# A nanobody against a helical surface of an archaeal HEPN domain protein

A methionine lay near the middle of the site studied here, a largely helical surface of an archaeal HEPN domain-containing protein on which nonpolar and charged side chains sat close together. All structures were modelled, and every change in binding came from computation, not experiment.

Target sequence: MRVEKHLEALKEVQDEIDSALKDPRGVVVHQRRLAFSLSLGACTLIELYFHKHNVIKEGAKIHHEWLKRKKETIFEQLQNQIVSPITSLSDIDKIIDLAILIEEKRDDLAYGSVASESILMEKINLFLKMKELVEC

Starting nanobody: QLQLVESGGGLVQPGGSLRLSCEASGFTAKDYSTYWYRQAPGKQRELVAFIFEVGKTNYADSVKGRFTISRDNAKNTVYLQMNSLRPEDTAIYYCVTSGLANLEISQYWGKGTPVTVSS

Predicted complex (target, then binder):
Amino acid sequence: MRVEKHLEALKEVQDEIDSALKDPRGVVVHQRRLAFSLSLGACTLIELYFHKHNVIKEGAKIHHEWLKRKKETIFEQLQNQIVSPITSLSDIDKIIDLAILIEEKRDDLAYGSVASESILMEKINLFLKMKELVEC
Amino acid sequence: QLQLVESGGGLVQPGGSLRLSCEASGFTAKDYSTYWYRQAPGKQRELVAFIFEVGKTNYADSVKGRFTISRDNAKNTVYLQMNSLRPEDTAIYYCVTSGLANLEISQYWGKGTPVTVSS
């Protein structure tokens, strides 16, 4: 994916976050949309990070299901998407820790019962932290 | 051991100002998102303003332009500056910190500080 497409996808995620935060009915009415958008956003931020460091392979794709695995397994999958040792990327540990937390219980949020406002607000906060690290 | 202490509430005339303080004890406030809620008698608690850990702020439409949330990391304190106060701002104001670690919400509530706006 070209960088322009990554930025477009992240803009759409940010627009959903902004819409959810300003909805007077509360963020919980956006729960399913947030679950999908934040998961897509996390994967897109990882791809953008690799792109900015010029390490991304042609056709590389980060799948959100990888973020449900042990961190060592995640790093093995990510290593297959890049042309440089993953250990050469200084912020990668923090970025992946945030992505794991964003992905946690994503399916429950997307397909399950209503979650608390505080869970959804914290997922948004984690995404914004991840975005800051990638875009810095 | 772990607590939030609100201060700065009181009685003020319409058009006046108050600054609420929320001092964290036993943990570092900058590592959490901080929320100001308020609850008037007989009404539901409402979110007034918040500051995310990353520093992004947000305000309810009813207070936008009049209230400002800020964080002083050196004092481990979050402030709510309330200007141009109106009688409808009368409520108990609660400071709440919240964070997600290991998929569990860590949330600390202050005891609340009353604000009365009356002539």

Residues were numbered sequentially along each chain, not by an antibody scheme. Each mutant was compared with the parent sequence, meaning the best design up to that point.

## The CDR2 aromatic contact and the serines facing Glu122

The mutation F52K replaced the nanobody's Phe52, whose ring rested against target residues Leu21, Met121, Ile124, Asn125 and Leu128. The mutant ranked worse. It was modelled in a different pose, with the lysine forming a salt bridge to the target's Asp91. Burying a charge in the original, mostly nonpolar patch would probably have been costly, which may explain the move.

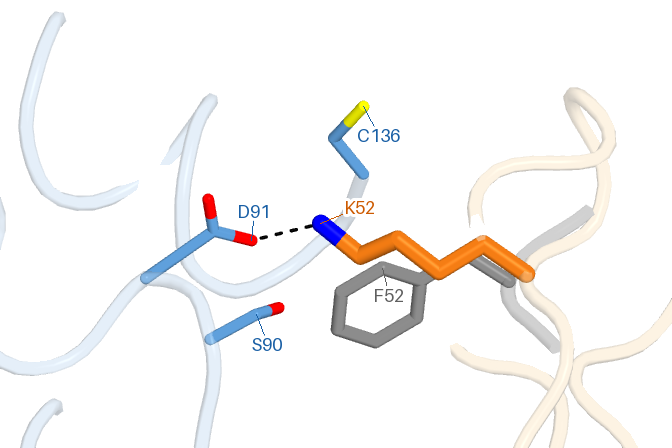
F52K near target Ser90, Asp91 and Cys136 (blue), with the old side chain gray, the new one orange and the old binder laid onto the new pose. These views use one predicted model apiece and draw its polar contacts as dashes; only those that persist from model to model count as bonds in the text.

In CDR1, S33H enlarged a serine that only grazed the target's Glu122 and Asn125. This was predicted to be very harmful. The histidine lay against both residues and target Met121, and it hydrogen-bonded to Glu122, while further contacts appeared elsewhere. These gains did not explain the result, although a bulky polar ring may have been hard to accommodate here.

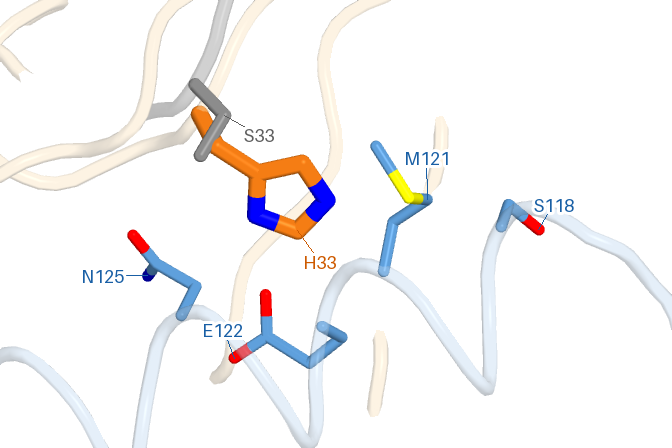
S33H with target Ser118, Met121, Glu122 and Asn125.

S98D altered a CDR3 serine in marginal contact with target Ser118 and Glu122, and the mutant ranked far worse. The aspartate placed a negative charge close to that of Glu122, making repulsion between the two carboxylates the likely cause.

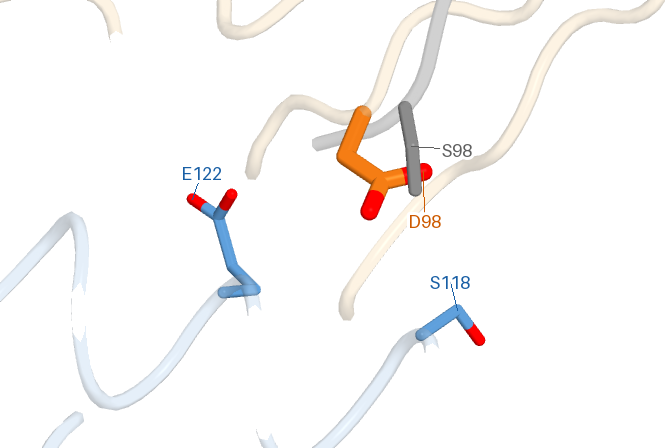
S98D with target Ser118 and Glu122.

## The Ser118 edge and the nonpolar patch

I105Y exchanged a CDR3 isoleucine that sat against the target's Ile119 and Glu122. The mutation was predicted to be harmful. Tyrosine kept the Ile119 contact and both touched and hydrogen-bonded to target Ser118, but no longer met Glu122. The new bond may not have repaid the cost of fitting a larger, more polar side chain.

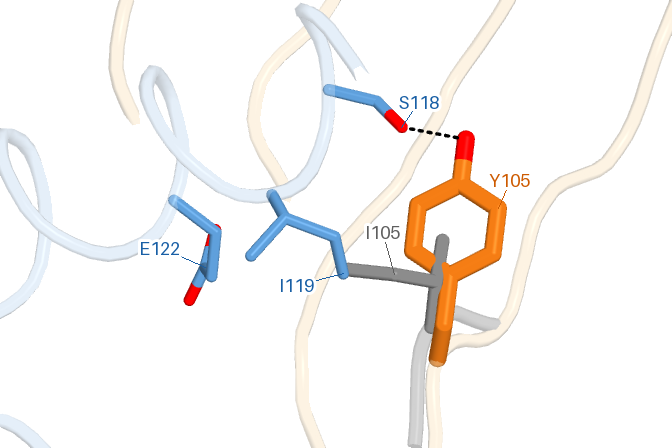
I105Y with target Ser118, Ile119 and Glu122.

Two positions along, Q107H replaced a glutamine that scarcely reached target Ser118. This mutant ranked worse. Histidine made equally little contact, and the hydrogen bond from the nanobody's framework residue Tyr37 to target Glu117 disappeared. The effect may therefore have been indirect, as the local contacts offered no explanation.

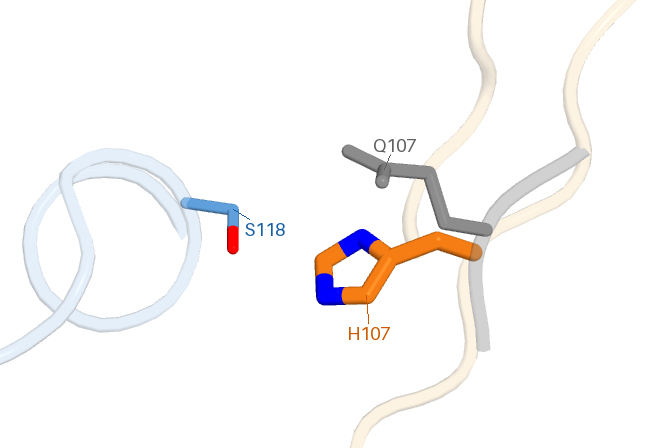
Q107H beside target Ser118.

Back in CDR2, F52L put leucine in place of the ring that spanned target Leu21, Met121, Ile124, Asn125 and Leu128. It ranked far worse than the parent sequence. The mutant could not be placed reliably on the target, so no new contacts could be assigned. Nonpolar character alone seemed insufficient at this position.

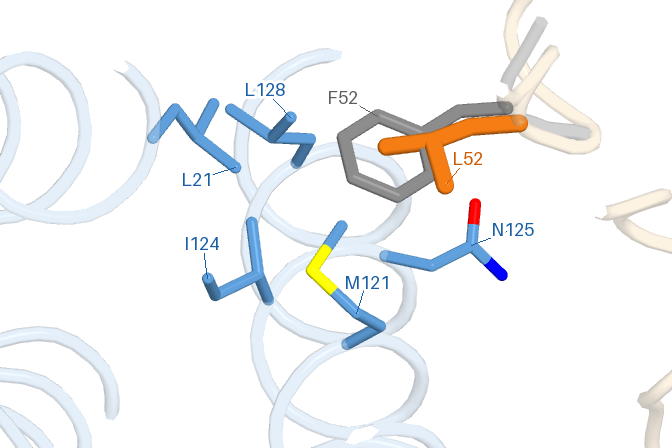
F52L with target Leu21, Met121, Ile124, Asn125 and Leu128.

I105F introduced phenylalanine where the nanobody's Ile105 met target Ile119 and Glu122. The change was predicted to be harmless, with about the same ranking, and the parent sequence was retained. The ring contacted target Ser118 and Glu122, apparently an even trade. Since phenylalanine is tyrosine without the hydroxyl, that group was a likelier source of the I105Y penalty than the ring itself.

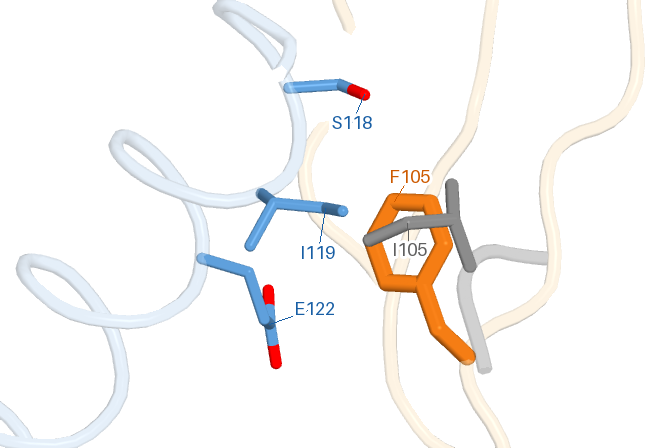
I105F with target Ser118, Ile119 and Glu122.

I105L replaced the same isoleucine, still lying against target Ile119 and Glu122, with its isomer. The mutant ranked better and became the parent sequence. Leucine settled against target Ser118 and Ile119, and the nanobody's Gln107 gained a hydrogen bond to Ser118. Moving the branch one carbon away from the backbone probably improved the fit while keeping the contact nonpolar.

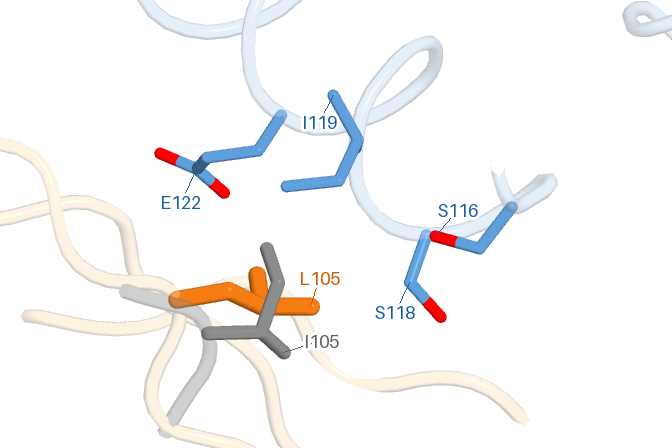
I105L with target Ser116, Ser118, Ile119 and Glu122.

## CDR2 along Asn125, Leu128 and Lys129

E53Q removed the charge from the nanobody's Glu53. That residue hydrogen-bonded to target Asn125 through both backbone and side chain, and lay against target Lys129 in a salt bridge, but it was also near the like-charged Glu122 of the target. The mutation was predicted to be harmful. Glutamine touched and hydrogen-bonded to both Asn125 and Lys129, yet the salt bridge was gone, as was a backbone hydrogen bond from the nanobody's Val54 to Asn125. For a side chain that remained polar, those losses may have outweighed the relief from repulsion.

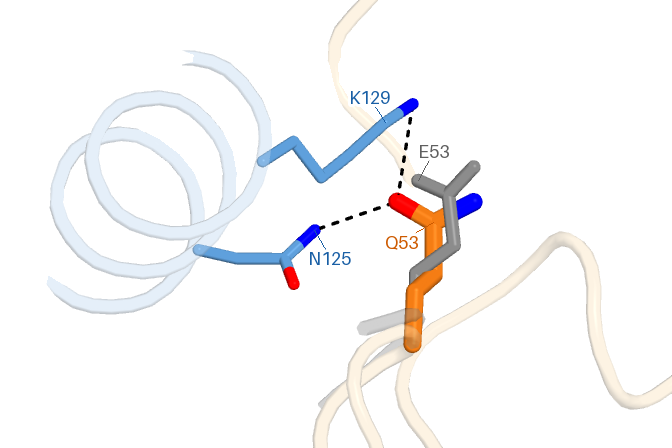
E53Q with target Asn125 and Lys129.

F52L was then made in the parent sequence carrying I105L, where Phe52 still covered target Leu21, Met121, Ile124, Asn125 and Leu128. Again it ranked far worse. Leucine reached only Leu128, and the nanobody's Leu103 lost contact with target Glu104. Together with F52K, this suggested that the patch needed a broad, flat, nonpolar side chain.

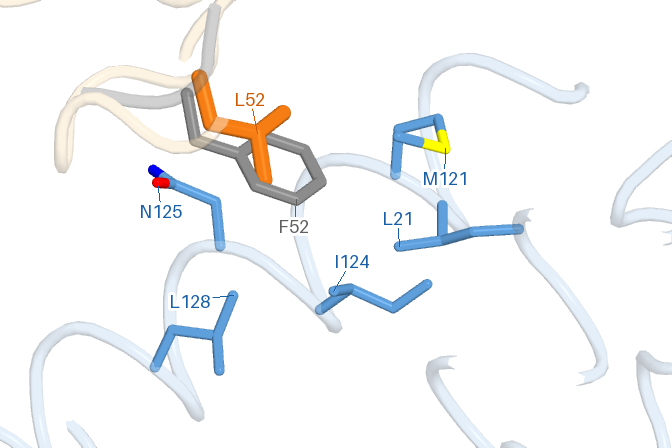
F52L in the I105L background, with target Leu21, Met121, Ile124, Asn125 and Leu128.

E53M substituted methionine for the glutamate that bonded to target Asn125, paired with Lys129 and sat near Glu122. It was predicted to be helpful, and I105L/E53M became the parent sequence. Methionine kept the backbone hydrogen bond to Asn125 and lay along both Asn125 and Lys129. The nanobody's Val54 gained contact with target Glu132 but lost its backbone bond to Asn125, and its Tyr37 lost the bond to target Glu117. Charge removal alone could not account for the gain, since glutamine was also neutral. More plausibly, methionine could cover the hydrocarbon stem of Lys129 without the cost of stripping water from a strongly polar group.

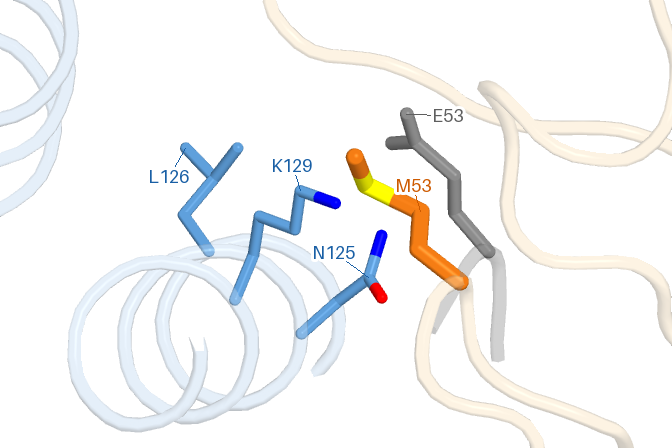
E53M with target Asn125, Leu126 and Lys129.

## The CDR3 leucines

L105N placed an amide where the nanobody's Leu105, in the current parent sequence, touched target Ile119 and Glu122. The mutant ranked far worse. Asparagine made no stable contact with the target. Elsewhere in CDR3, Ser98 exchanged its packing against Glu122 for a hydrogen bond, and Leu103 parted from target Glu104. Because asparagine resembles leucine in shape, the loss of nonpolar surface was the probable cause.

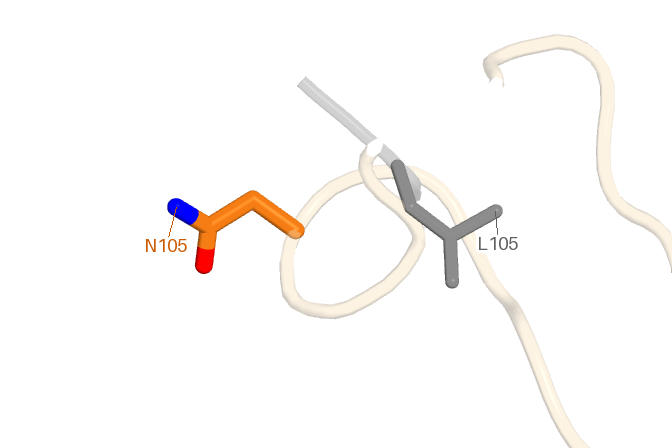
L105N, with the old binder laid onto the new pose and no target residue close enough to be drawn.

L100F enlarged a leucine resting on the target's Leu126. The mutation was predicted to be harmless but brought no clear gain, and it was not kept. Phenylalanine reached target Leu101 and Glu122 as well as Leu126, and the nanobody's Ser33 came against target Asn125. However, the nanobody lost the Tyr35 hydrogen bond and Ser98 contact with Glu122, along with the Leu103 contact with Leu101. The gains and losses appeared to cancel.

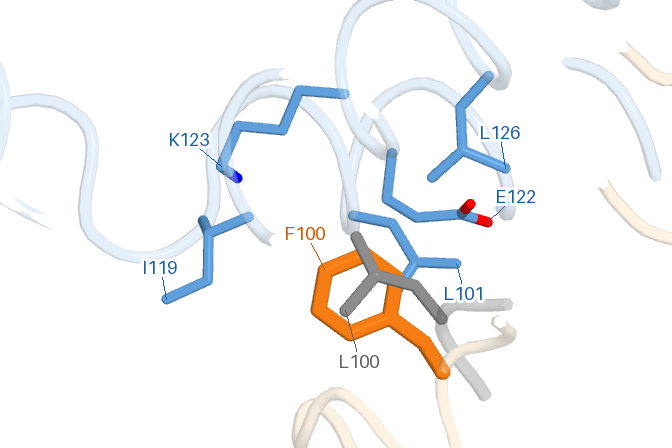
L100F with target Leu101, Ile119, Glu122, Lys123 and Leu126.

L103P changed the leucine that leaned on target Leu101 and Glu104, and its predicted effect was very harmful. Proline hardly reached either residue. The nanobody's Tyr35 also lost its hydrogen bond to target Glu122, although its Ser33 gained contact with target Asn125. Proline's short reach probably mattered, and its constrained backbone may also have distorted the loop.

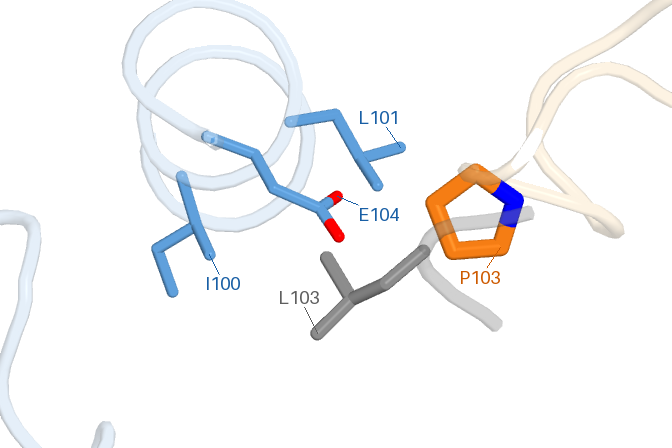
L103P with target Ile100, Leu101 and Glu104.

## The rim at Leu21

N58S shortened a CDR2 asparagine that hydrogen-bonded to the backbone of target Leu21. The mutant ranked about the same and was not carried forward. Serine lost the bond and only brushed Leu21. A hydrogen bond at the rim may have been worth little, because water can readily take its place.

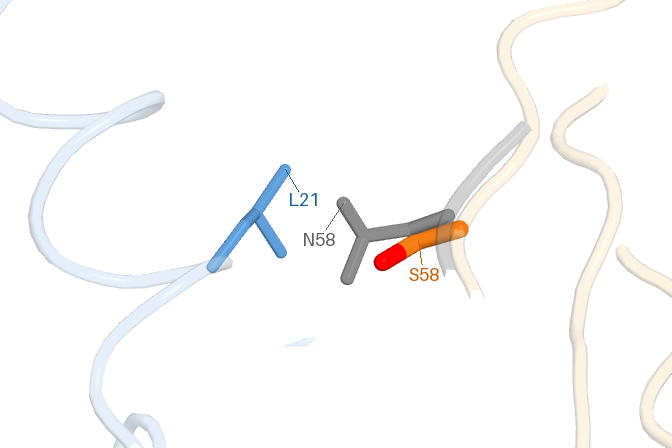
N58S beside target Leu21.

## The interface as a whole

The best design was E53M/I105L. It ranked far better than the starting nanobody, and its interface was predicted with confidence.

Final sequence: QLQLVESGGGLVQPGGSLRLSCEASGFTAKDYSTYWYRQAPGKQRELVAFIFMVGKTNYADSVKGRFTISRDNAKNTVYLQMNSLRPEDTAIYYCVTSGLANLELSQYWGKGTPVTVSS

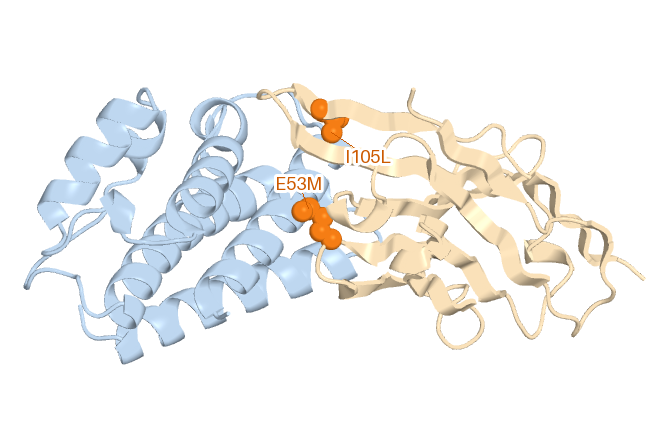
The final complex, with the target pale blue, the nanobody pale orange and the side chains introduced by E53M/I105L as orange spheres.

The predictions favored a binder that covered the target's nonpolar patch of Leu21, Met121, Ile124 and Leu128 with a phenylalanine at position 52, flanked by its Tyr35 and Phe50. Beside that ring, they preferred methionine at position 53 to glutamate or glutamine against target Asn125 and Lys129. The binder's Lys56 paired with target Asp18, although its contribution was not tested.

In CDR3, the predictions favored nonpolar side chains: leucine at position 105 against target Ile119, leucine at 103 against target Leu101 and Glu104, and either leucine or phenylalanine at 100 against target Leu126. Serine was preferred at binder positions 33 and 98, facing target Glu122, and glutamine at 107, facing target Ser118, while position 58 accepted asparagine or serine. The changes they disfavored were a smaller or charged side chain at 52, a negative charge at 98, histidine at 33 or 107, a polar group at 105 and proline at 103.